User: A phenylalanine on one of the target's helices lies against two helices of my 76-residue minibinder. The target is a BLUF domain-containing protein from Flavobacteriaceae.

Target: MNNKIFQLTYRSRASEGIGKEQIMEIVEEAAAFNSRFDITGCLVFDQGYFIQILEGEKETINELYKKITKDRRHFQFEILSKGEATDRLFKSWDMGYIFMEDFVVGEKEEVVKKARKELDTISIKNDFTPKVFWYNVYTLLTDSKFYKSN

Starting binder: RKLTPEEIRALGREAVRQQEAARTSPEAREELRRFARDRAGVENEEAIDAFLGEVEESTPTELYNIALAVFFLASQ

How are substitutions judged?

Model: Every structure and binding effect here is computed, not measured. Each trial is compared with the reference, the best design so far, and only a substitution that ranks higher is carried forward.

User: Binder Ala36, in helix 2, has no lasting contact with the target. What does A36L do?

Model: It ranks higher and becomes the reference. Leu36 also stays off the target, so contacts don't explain the gain. It may steady the binder's own fold.

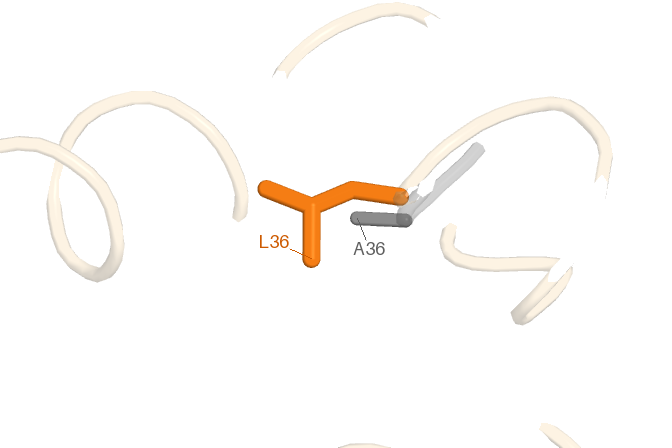
A36L, with the old side chain gray and the new one orange; target residues, otherwise blue, are too distant to appear. Throughout, dashed lines are the polar contacts of just the one model drawn; only those that persist from model to model count as bonds in the text.

User: What about P5W, in helix 1, where the proline rests on target Phe146?

Model: That ranks far lower. Trp5 keeps Phe146, reaches target Tyr135 and Thr139, and hydrogen-bonds to Asp143, but binder Arg9 loses contacts. The bulky ring may shift the helix despite touching more of the target.

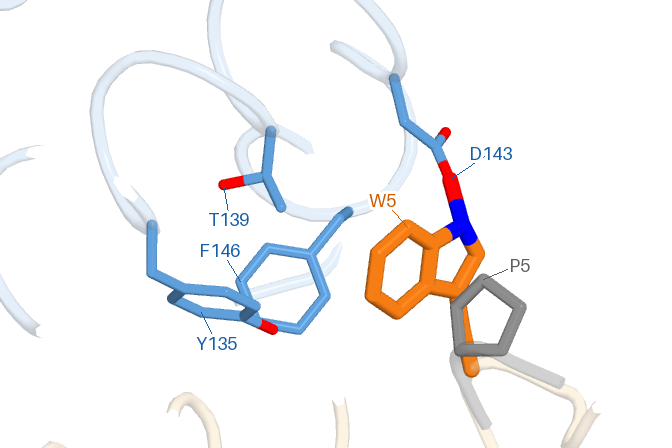
P5W with target Tyr135, Thr139, Asp143 and Phe146.

User: In helix 4, Tyr64 hydrogen-bonds to target Asn150. How does Y64N fare?

Model: The design ranks lower. Asn64 is probably too short to reach the target, and the salt bridge from binder Glu62 to target Lys82 also disappears.

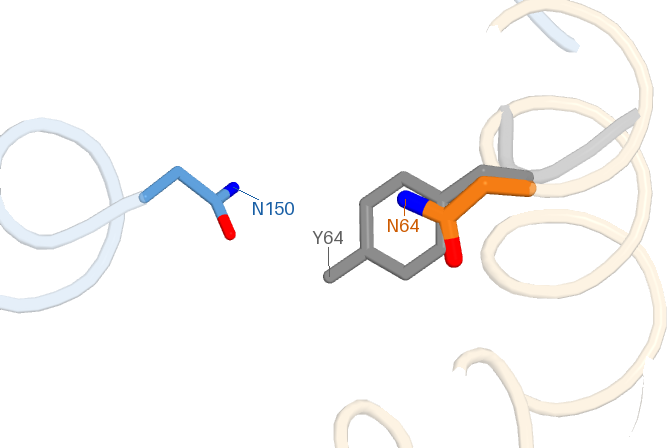
Y64N with target Asn150.

User: Its neighbor Asn65 lies against target Leu80. What happens with N65D?

Model: It ranks far lower. Asp65 still meets Leu80 but puts a negative charge near target Glu78. Repulsion could explain why binder Thr61 leaves Glu78 and the Glu62 salt bridge breaks.

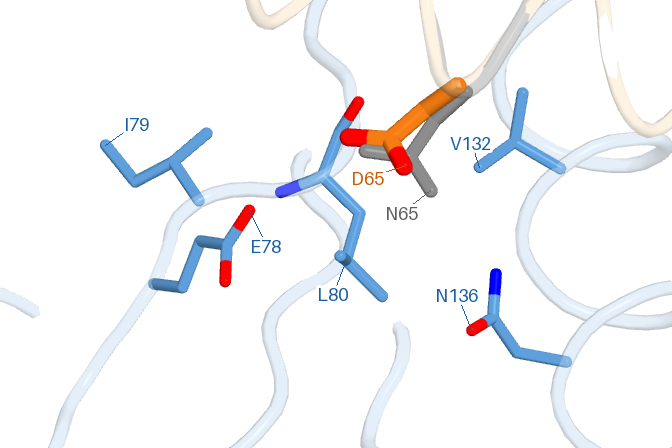
N65D with target Glu78, Leu80 and Val132.

User: And L68K, where the helix 4 leucine touches target Tyr135?

Model: Lysine ranks lower. It keeps that contact, while binder Arg9 loses its hydrogen bond to target Phe146. A charged side chain probably suits this aromatic surface less well.

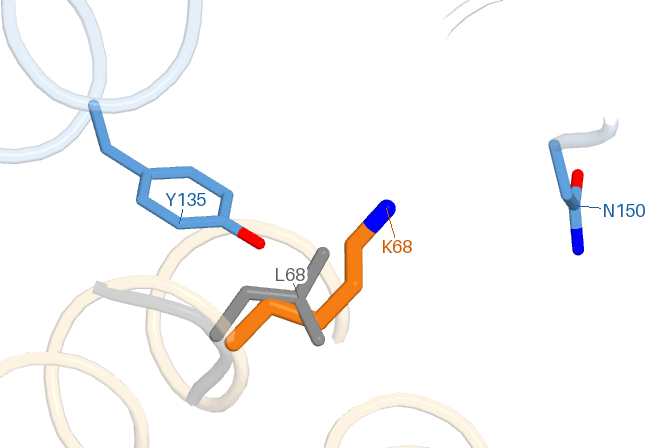
L68K with target Tyr135 and Asn150.

User: Glu62, early in helix 4, pairs with target Lys82. What does E62R give?

Model: A design that ranks far lower. Arg62 sets a positive charge beside Lys82, so the likely cost is the lost salt bridge, perhaps with added repulsion.

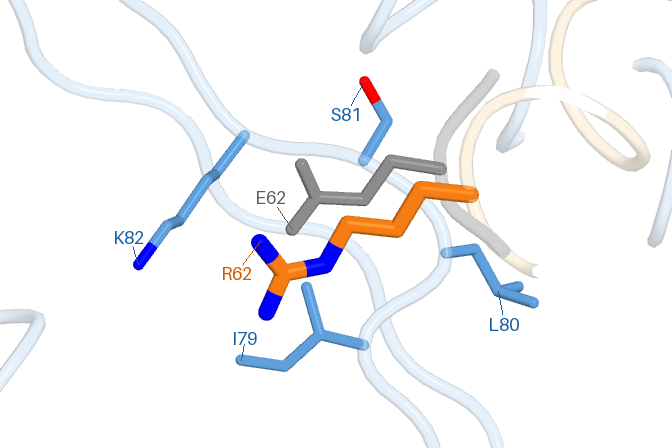
E62R with target Ile79, Leu80, Ser81 and Lys82.

User: Arg9, in helix 1, touches target Phe146 and Asn150 and hydrogen-bonds to the Phe146 backbone. What about R9A?

Model: The rank is about unchanged. Ala9 retains only the Phe146 packing, and binder Phe72 gains contact with target Arg116. The hydrogen bond appears dispensable, so its loss alone is unlikely to explain the earlier drops.

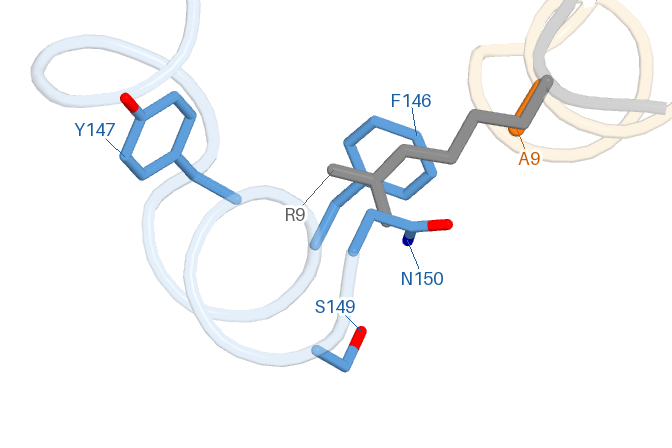
R9A with target Phe146, Ser149 and Asn150.

User: Glu54, in helix 3, leans on target Phe128, the phenylalanine I began with. How does E54F do?

Model: It ranks far lower. Phe54 still meets Phe128 and binder Val70 gains target Ile124, but the Glu62 salt bridge is lost. Fitting the extra ring may displace the binder.

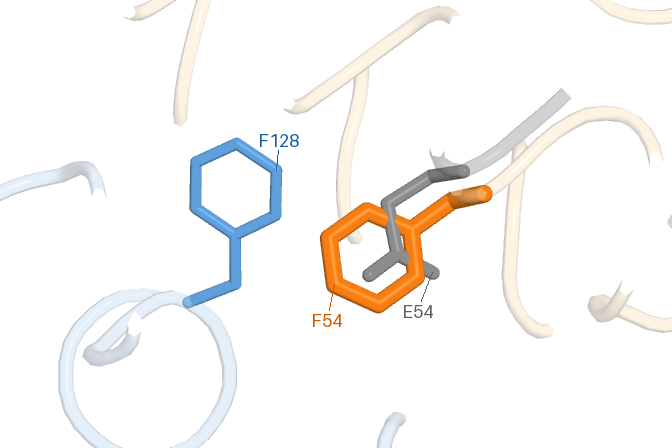
E54F with target Phe128.

User: Phe72, late in helix 4, sits against target Tyr135 and Tyr138. What follows from F72I?

Model: This ranks far lower, and the binder can no longer be placed reliably on the target. Presumably a branched aliphatic side chain cannot replace a flat ring against the tyrosines.

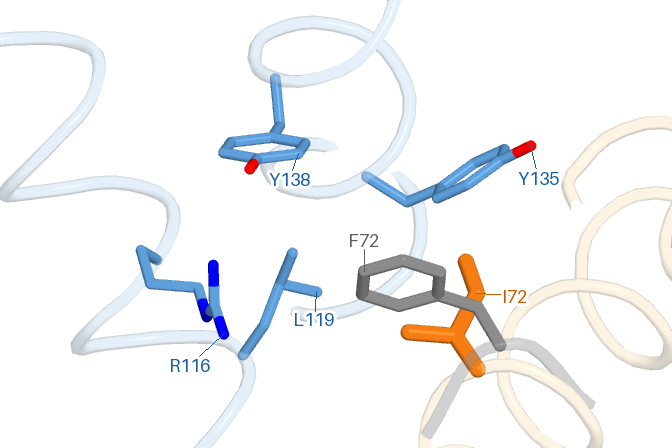
F72I with target Arg116, Leu119, Tyr135 and Tyr138.

User: One turn earlier, Ala69 touches target Tyr135. What about A69M?

Model: It ranks about level with the reference. Met69 spreads across target Phe128, Lys131, Val132 and Tyr135, while binder Arg9 loses target Asn150 and binder Leu73 loses target Leu119. Gains and losses may cancel.

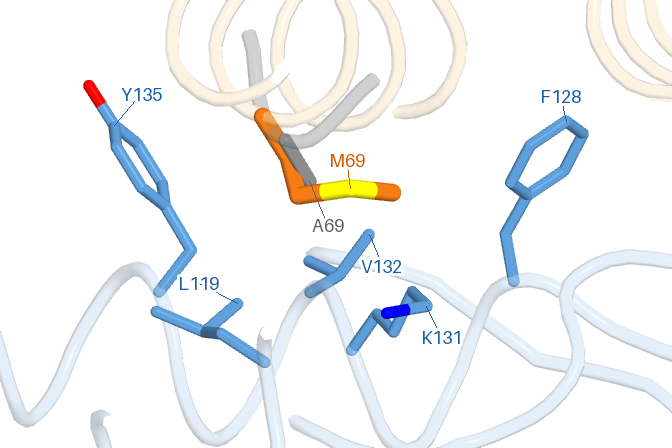
A69M with target Phe128, Lys131, Val132 and Tyr135.

User: Ala50, in helix 3, contacts target Phe128. How does A50Y compare?

Model: Tyrosine ranks far lower. It touches Phe128, but binder Glu54 no longer does, which suggests crowding around the target's ring.

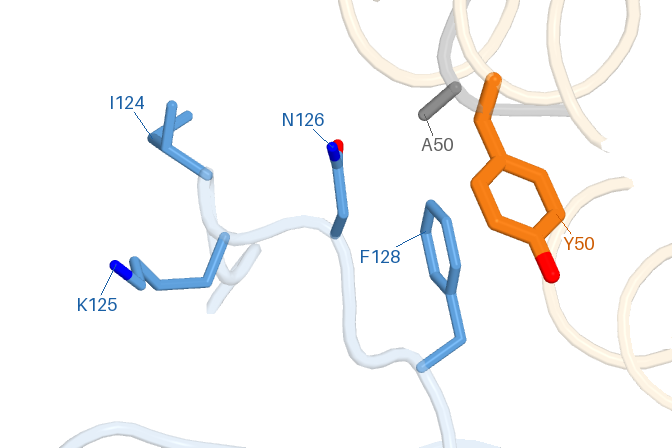
A50Y with target Ile124, Lys125 and Phe128.

User: Back at Pro5, which rests on target Phe146, what does P5V do?

Model: It ranks lower. Val5 keeps the same partner, so contacts offer no explanation. Since tryptophan also falls behind, proline's rigid backbone may help shape the start of helix 1.

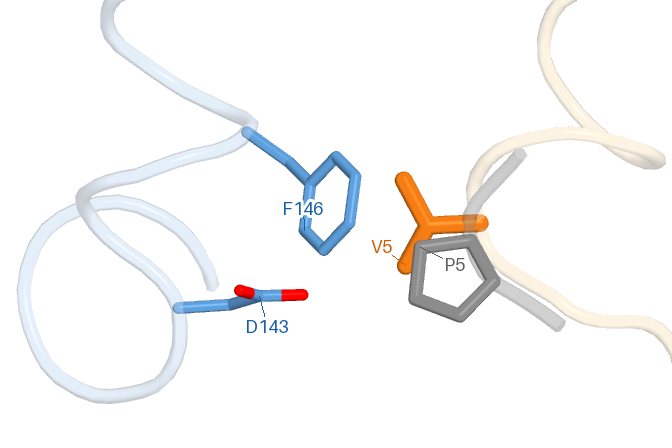
P5V with target Asp143 and Phe146.

User: And A69D, at the alanine facing target Tyr135?

Model: That ranks far lower, with no dependable binding arrangement predicted. The position accepts alanine or methionine, so burying a charge among nonpolar groups is the likely problem.

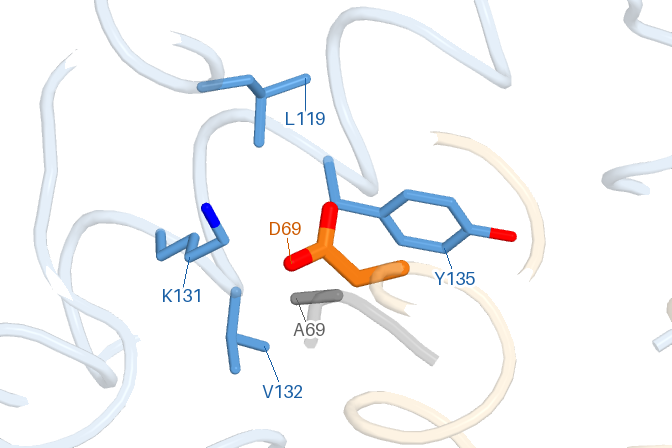
A69D with target Leu119, Lys131, Val132 and Tyr135.

User: What does E62N do to the design, given Glu62's pairing with target Lys82?

Model: It too ranks far lower. Asn62 only grazes target Leu80, and binder Leu73 loses target Lys131. Even a neutral replacement is costly, which points to the salt bridge itself.

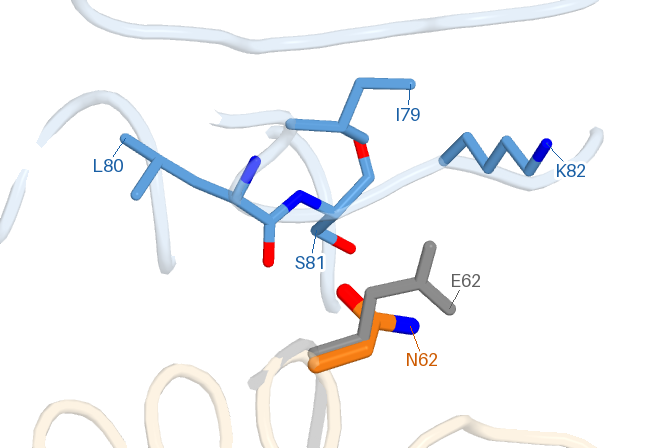
E62N with target Leu80 and Lys82.

User: Arg13, in helix 1, just brushes target Asn150. What about R13N?

Model: The ranking hardly moves. Asn13 makes no persistent contact, while binder Val70 and Phe72 pick up target Ile124 and Arg116, respectively. The position seems peripheral.

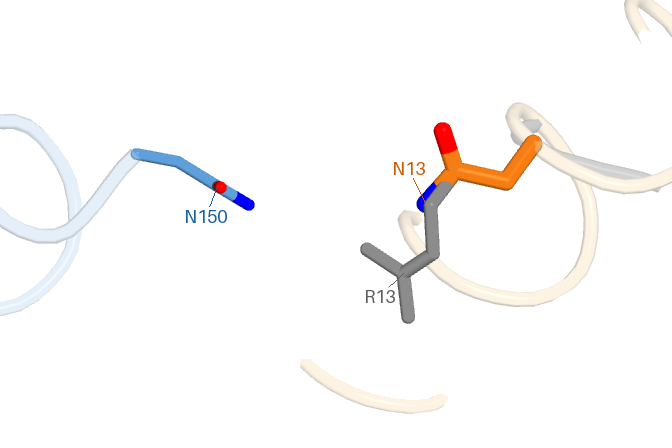
R13N with target Asn150.

User: Leu73, near the end of helix 4, touches target Leu119 and Lys131. How does L73Q fare?

Model: It ranks higher and becomes the reference. Gln73 hydrogen-bonds to the backbone of target Leu119 and Ile122 and lies against Ile124, while binder Phe72 gains Leu119. The amide probably satisfies backbone groups exposed where the target's helix gives way to a loop, which leucine cannot do.

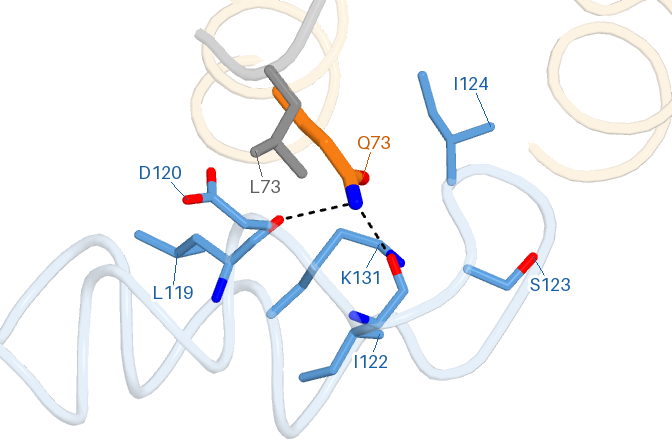
L73Q with target Leu119, Ile122, Ile124 and Lys131.

User: Which design is best overall?

Model: The one carrying A36L and L73Q. It ranks far higher than the start, and its interface is predicted with confidence.

Final binder: RKLTPEEIRALGREAVRQQEAARTSPEAREELRRFLRDRAGVENEEAIDAFLGEVEESTPTELYNIALAVFFQASQ

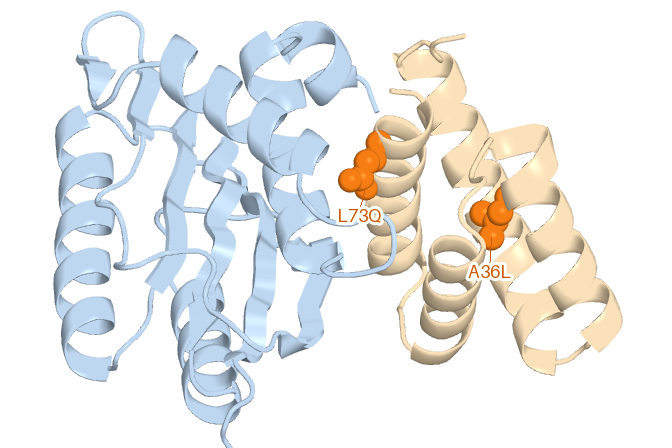
The final complex, with the target pale blue, the binder pale orange, and binder Leu36 and Gln73 as orange spheres.

User: What does this target want from a binder?

Model: The predictions favor an interface carried mainly by helix 4, polar at its ends and nonpolar in between. At one end they favor an acid at binder position 62 for target Lys82, neutral Asn65 near target Glu78, and tyrosine over asparagine at 64. At the other, they favor Gln73 for the target's backbone. Between these, binder Leu68, a nonpolar residue at 69 and aromatic Phe72 cover target Tyr135.

Elsewhere on the binder, they favor Ala50 and Glu54 beside target Phe128, Pro5 against target Phe146, and Leu36 away from the interface. Neither 9 nor 13 appears to need arginine. They disfavor large rings at 5, 50 and 54, aspartate at 65 or 69, lysine at 68, and removing either the acid at 62 or the ring at 72.